A lysine projecting from one of the target's helices was the most distinctive residue of the site, hydrogen-bonding to the backbone of the starting nanobody's CDR3 loop. The target was an anti-sigma factor antagonist from Bacillota, or possibly one domain of it. All structures and binding effects described here were computed, not measured.

Target sequence: MSFQIEKFIEDKKVRIVPVGDLDIVNSKGFKDEVLKLMDENQEILIDGEKLDYMDSTGLGVLISLYKKAKSTNSKLRLTKLKPNIYKLLDITGLNNVFEII

Starting nanobody: EVQLQASGGGLVQAGGSLRLSCAASGRTFSSFTDAWFRQAPGKEREFVTAIIGSDGRTSYTDSVKGRFTISRDNAKNTVYLEMNSLKPEDTAVYYCATVNFALAPGQIEADPFLYWGQGTQVTVSS

Computed backbone of the complex, before any changes:
């Protein structure tokens, strides 16, 4: 399998590590998994260290997660984004929407 | 920040026509996906049509094909929905929405749209 989701849960804080490419093939599965974790009103950290690629489908997923976090007053943060991912967020203006630490 | 203002709704007889406008501010030109959604009372918001990316490819839900036309005037930063042959089933609040990148064609859903207008009511009487 080329795409995996690593999860580290402690004290209602979740660090989520997508591994591989976030594209049309796996974006729905990633979205559904993270939404389930967010239902517990947790702090969610998406760690991009192993995220190699993301397309517009992946961007749409991140926006959906952002909207969910706002609606449940949850904390959603991104970290360790590779340069190509950060550039994608920058050119779409999403670096001003997401909290990136 | 991108802001959207929808207008042009109203009351119209079946068979009539309306033109909706969605003026955008805070963006410079069309690398965006612009879409119209609608929501009838008691129903979920549904996709109507979109104009996608800088090349202006269009998508329509089946129930409006041939009757509705989406267009975009980049110089005026405005998206239009021309609605012809209106039916009572078209009665809804119409919302414009946008996001700063081209969405994949196929089933276009509301989730990936970051910016939304306030909606404009369209009522089609029999």
């Amino acid at each position: 399998m080329s795409f995996q989701i690593e999860k580290f849960i402690e004290d209602k804080k979740v660090r989520i590590v997508p591994v591989g490419d976030l594209d049309i093939v796996n974006s729905k599965g990633f979205k559904d998994e993270v939404l389930k974790l967010m239902d517990e009103n947790q702090e969610i950290l998406i760690d991009g260290e192993k995220l190699d690629y993301m397309d517009s489908t992946g961007l749409g997923v991140l926006i959906s997660l952002y909207k969910k976090a706002k609606s449940t007053n949850s904390k959603l943060r991104l970290t360790k984004l590779k340069p190509n991912i950060y550039k994608l967020l920058d050119i779409t203006g999403l670096n001003n929407v997401f909290e990136i630490i | 920040e991108v802001q959207l203002q929808a207008s042009g709704g109203g009351l119209v007889q079946a068979g009539g026509s309306l033109r909706l406008s969605c003026a955008a501010s805070g963006r410079t030109f069309s690398s965006f996906t612009d879409a119209w959604f609608r929501q009838a009372p008691g129903k979920e918001r549904e996709f109507v049509t979109a104009i996608i990316g800088s090349d202006g490819r269009t998508s329509y839900t089946d129930s409006v094909k041939g009757r509705f036309t989406i267009s975009r005037d980049n110089a005026k930063n405005t998206v239009y929905l021309e609605m012809n042959s209106l039916k009572p089933e078209d009665t809804a609040v119409y919302y414009c929405a946008t996001v700063n990148f081209a969405l994949a064609p196929g089933q276009i859903e509301a989730d990936p749209f970051l910016y939304w207008g306030q909606g404009t009511q369209v009522t089609v009487s029999s």

Numbering runs sequentially along each chain, without an antibody scheme. Mutations always refer to the binder and lay in CDR3 unless noted. Initially, binder F101 and L114 covered a largely hydrophobic patch around target I63, while binder D111 formed a salt bridge with target K31.

## Variant 1

After V99T, F101L, D111N and F113V, the predicted interface was much less stable than the starting one. No reliable pose emerged. F101 had packed against target S56, L59, I63 and T92, and D111 had paired with target K31. A smaller side chain and a lost charge could both have contributed.

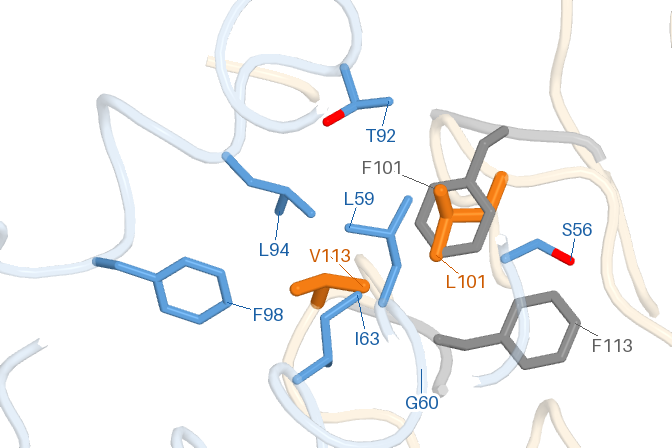
F101L and F113V overlaid on the earlier pose near target L59, I63 and T92, with old side chains gray, new ones orange and target residues blue. These views use one predicted model apiece and draw its polar contacts as dashes; the discussion ignores those that don't recur across predictions.

## Variant 2

Upon V99F, L103F and A104V, the complex was predicted to form less readily. The original residues had only grazed target I63, S56 and T57. All three replacements were bulkier and may have crowded the loop, but no dependable pose was available to show this.

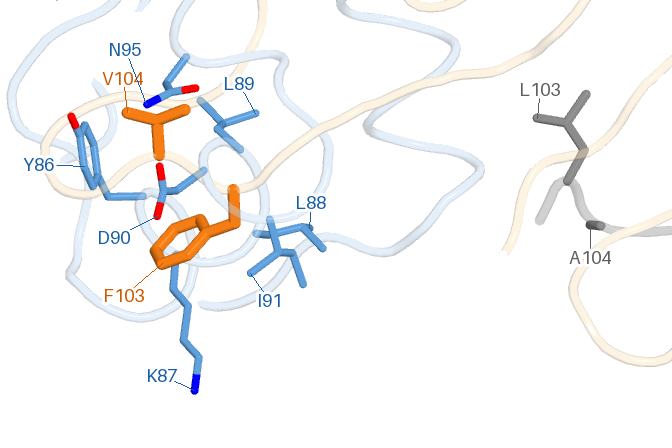
L103F and A104V overlaid on the earlier pose, with target Y86, K87, D90 and I91.

## Variant 3

Carrying D111N, F113M and Y115H, the binder was expected to interact far more weakly than the running best. Its placement was uncertain. Neutral asparagine could not preserve the salt bridge to target K31, although changes at F113, whose backbone had bonded to target K67, and Y115, which had brushed target V97, may also have mattered.

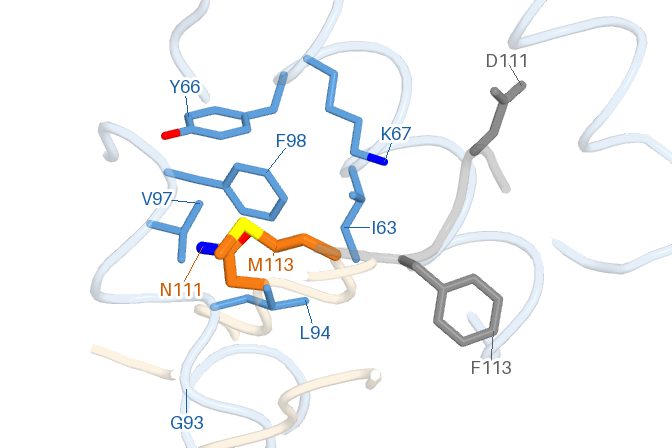
D111N and F113M overlaid on the earlier pose, with target I63, Y66, K67 and V97.

## Variant 4

The modelled interface after F101W, F113Y and L114G was much less stable, with no trustworthy pose. Glycine removed the side chain that had covered target I63, Y66 and V97, while tryptophan may have been too large for the space F101 occupied.

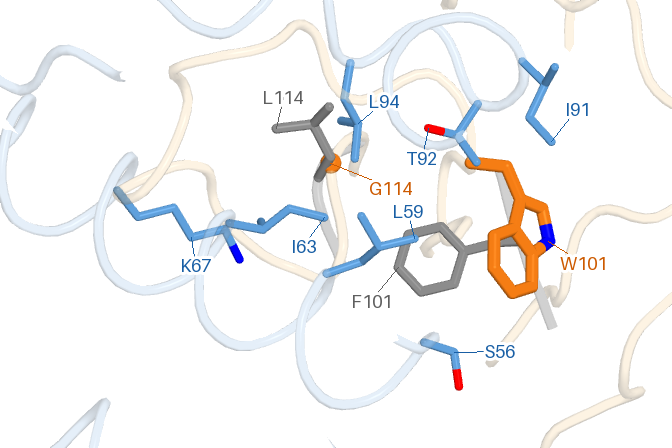
F101W and L114G overlaid on the earlier pose, with target L59, I63, K67 and T92.

## Variant 5

Upon F101Y, A104T and Y115F, the computed complex formed far less readily and could not be placed reliably. A104 and Y115 had been peripheral, so a plausible cause was the hydroxyl added at position 101, beside hydrophobic target L59 and I63.

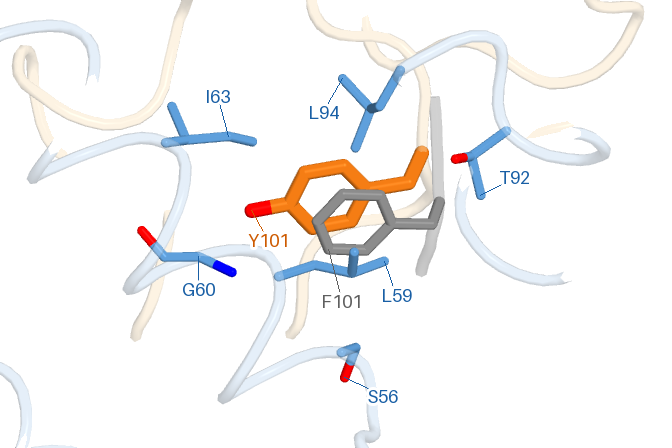
F101Y with target S56, L59, I63 and T92.

## Variant 6

Carrying G56A in CDR2 together with N100G, D111E and P112Y, the binder formed a much stronger predicted interaction than the running best. E111 kept the salt bridge to target K31 and the backbone bond to target K67, and added a hydrogen bond to target S64, probably through its longer reach. Y112 packed on target G60 as proline had, but also hydrogen-bonded to target K31.

G100 lightly touched target I91 and T92, and A56 made no lasting contact. Elsewhere, binder Q107 gained a bond to the backbone of target S56, while binder L114 lost its packing on target V97. No mutation could be credited alone, and all four were carried forward.

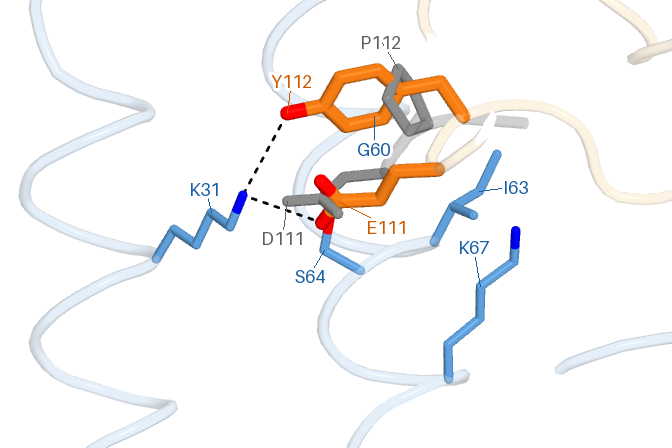
D111E and P112Y with target K31, G60, S64 and K67.

## Variant 7

After S31N in CDR1, D55E in CDR2 and A102P, the interface was predicted to be more stable. The contacts did not explain this: binder positions 31 and 55 stayed clear of the target, and position 102 still only grazed target S56. Proline may have stiffened the loop. This variant became the running best.

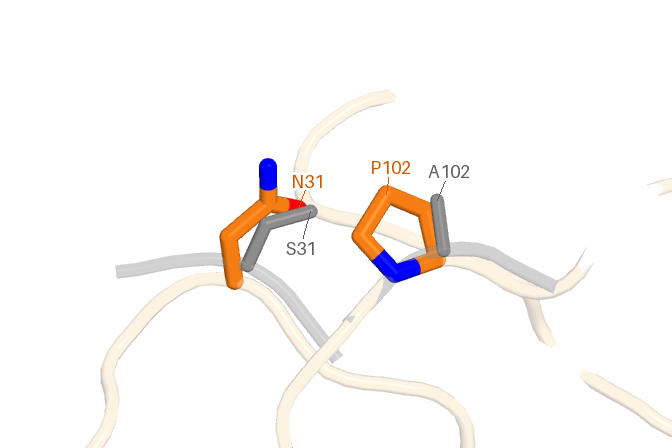
A102P and S31N, with no target residue close enough to be drawn.

## Variant 8

Upon F101W, A110V and L114V, the complex was expected to form much less readily. No credible pose was found. Both residues packing on target I63 had changed shape, one growing and the other shortening, which may have spoiled their fit. A110 had only skimmed target K67.

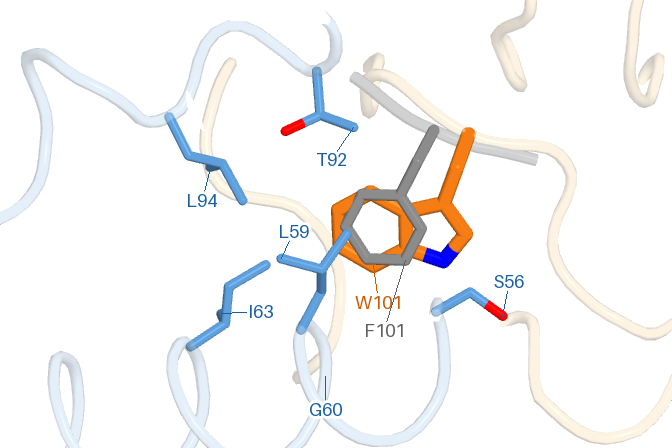
F101W with target L59, G60, I63 and T92.

## Variant 9

With F29L in CDR1, V99L, A110K and F113L, the predicted interaction was far weaker than that of the running best, and the pose was unresolved. F29 had come to pack on target T92, which leucine might cover less well. The new lysine could also have been repelled by target K67.

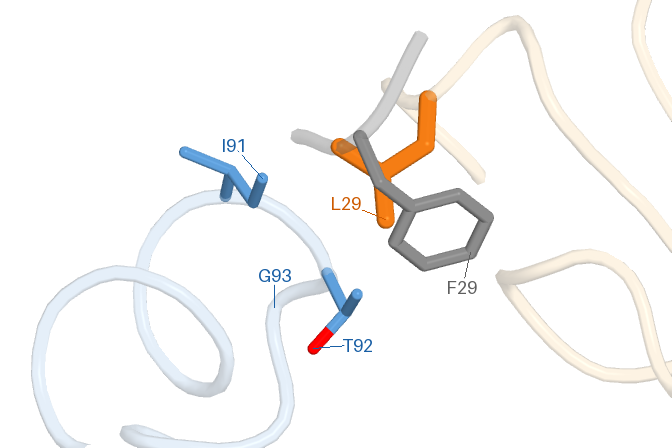
F29L with target I91, T92 and G93.

## Variant 10

The computed interface after F29L, V99F and Y112Q was much less stable, without a dependable pose. The rings that had rested on target T92 and G60 were both removed, and bulk was added near target I63. Because glycine leaves a helix surface open, a flat ring may suit target G60 better than glutamine does.

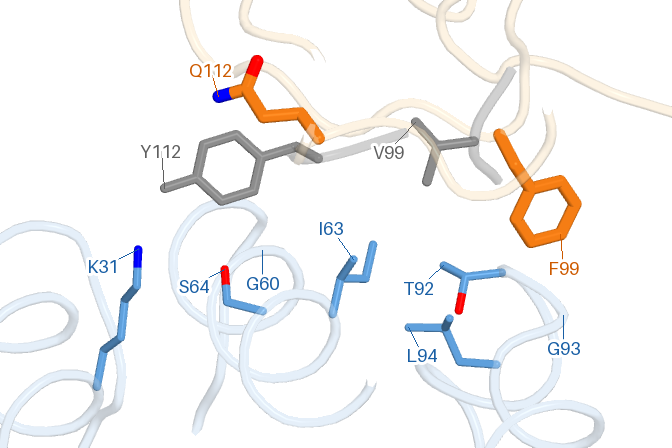
Y112Q and V99F overlaid on the earlier pose, with target K31, G60, I63 and S64.

## Variant 11

Upon S30R and F32Y in CDR1, with A110P and E111D, the modelled complex formed far less readily. D111 kept the salt bridge to target K31 and packed on target S64, but lost the hydrogen bonds to target S64 and K67. P110 gained a backbone bond to target K67, and the CDR1 positions made no steady contact. The shorter acid was a plausible liability.

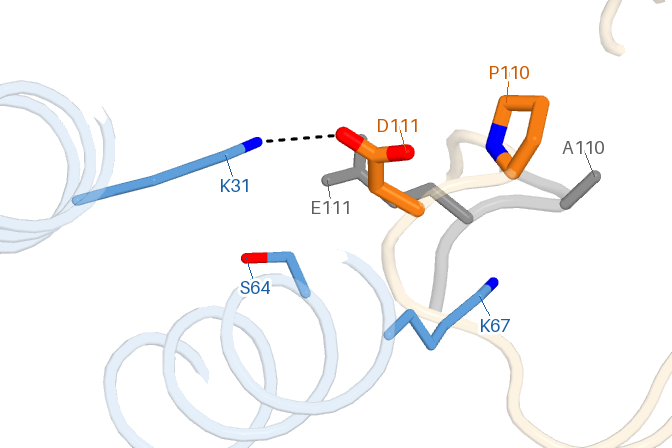
E111D and A110P with target K31, S64 and K67.

## Variant 12

Carrying L103I, G106S and I108L, the binder was predicted to interact more strongly than the running best. Of these positions, only S106 reached the target, brushing T57. However, binder Q107 moved its hydrogen bond from the backbone of target S56 to that of T57, and binder E111 and Y112 gained packing on target S64. The benefit seemed indirect, perhaps through loop shape. All three mutations were kept.

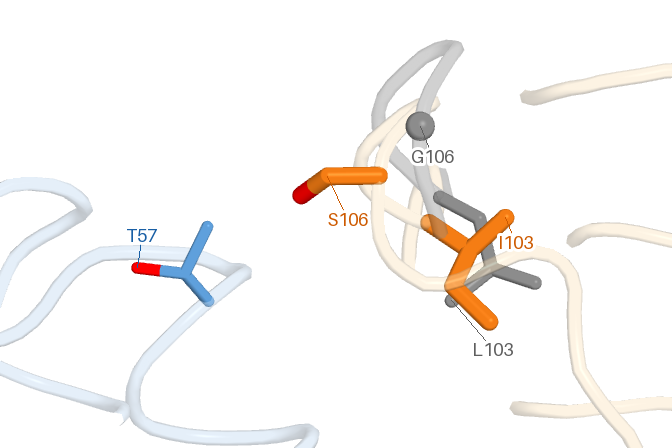
G106S and L103I with target T57.

## Variant 13

After F29N, G100A, Y112E and L114M, the predicted interface was much less stable, and no reliable pose remained. Polar residues replaced the rings lying on target T92, G60 and S64. Flexible methionine replaced the leucine that was again covering target I63, Y66 and V97. Poorer packing was a likely explanation.

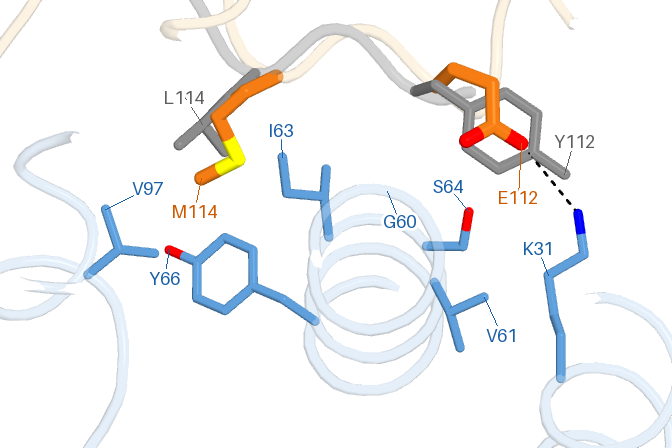
Y112E and L114M with target K31, G60, I63, Y66 and V97.

## Variant 14

Upon E55G in CDR2, E111D, Y112E and F113L, the complex was computed to form much less readily. D111 and E112 both made salt bridges with target K31, and L113 kept the backbone bond to target K67. Yet position 111 lost its hydrogen bonds to target S64 and K67, position 112 its packing on target S64, and binder Q107 its bond to target T57. G55 made no steady contact. Extra charge pairing apparently did not compensate.

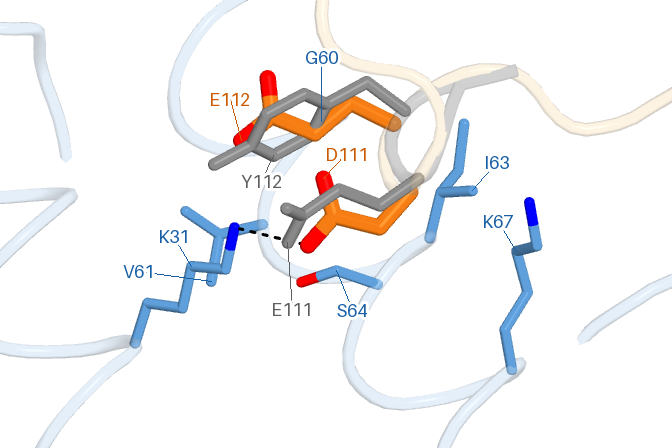
Y112E and E111D with target K31, G60, S64 and K67.

## Variant 15

Carrying F32Y, G100N, I103L and E111D, the binder had a far weaker modelled interaction than the running best. D111 retained only the salt bridge to target K31, on which binder Y112 now also packed. N100 bonded to the backbone of target T92 and packed on T92 and L94, while binder F101 left target T92 for G60 and L94. Y32 and L103 made no lasting contact. The thinner network around position 111 may have outweighed the additions.

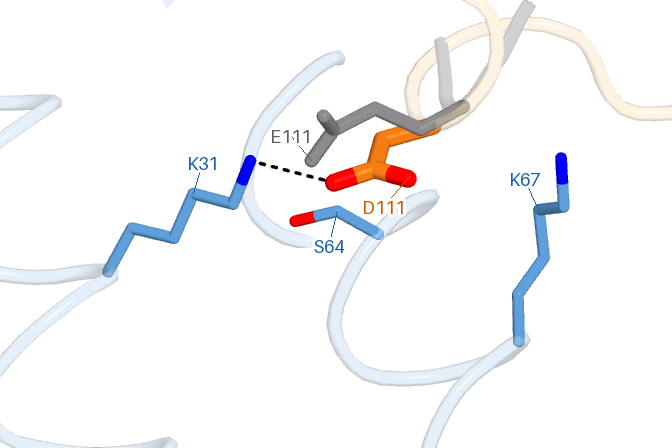
E111D with target K31, S64 and K67.

## Variant 16

The interface after G100S, P102F, A104V and Q107I was predicted to be much less stable. S100 bonded to the backbone of target T92, F102 used its own backbone to bond to target S56, and V104 grazed that serine. I107 still packed on target T57, but its side chain could not hydrogen-bond. Binder F29 and F101 both lost target T92, with F101 gaining target L94, and binder Y112 lost its bond to target K31. The new bonds seemed to come at the expense of established contacts.

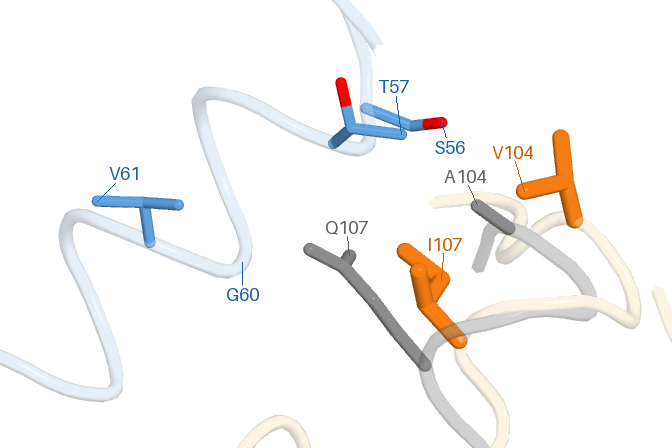
Q107I and A104V with target S56, T57, G60 and V61.

## What the predictions favored

The best design overall was variant 12, which combined the mutations of variants 6, 7 and 12. It had a confidently modelled interface and was predicted to bind far better than the start.

Final nanobody: EVQLQASGGGLVQAGGSLRLSCAASGRTFSNFTDAWFRQAPGKEREFVTAIIGSEARTSYTDSVKGRFTISRDNAKNTVYLEMNSLKPEDTAVYYCATVGFPIAPSQLEAEYFLYWGQGTQVTVSS

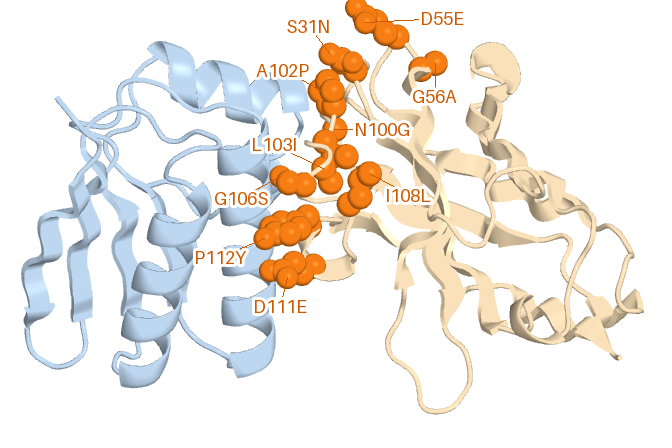
The final complex, with the target pale blue, the binder pale orange and side chains that differ from the start as orange spheres.

Because mutations always came in groups, preferences at single positions remained inferences. The predictions favored hydrophobic side chains of particular shapes in the binder: F101 against target S56, L59, I63 and T92, L114 against target I63, Y66 and V97, and F29 against target T92. Every variant that replaced one of these lacked a reliable pose.

On the polar side, they favored a long acid at binder position 111, reaching target K31 and S64, and tyrosine at 112, lying over target G60 and S64 while bonding to K31. Binder Q107 supplied a hydrogen bond to the backbone of target T57, and the backbone of binder residues 110, 111 and 113 held target K67. Glycine at binder position 100 and phenylalanine at 113 also fared better than their alternatives.

The predictions argued against shortening or neutralizing the acid at binder position 111, removing the ring at 112, adding bulk at 99, and gaining new polar contacts at the cost of the packing on target T92.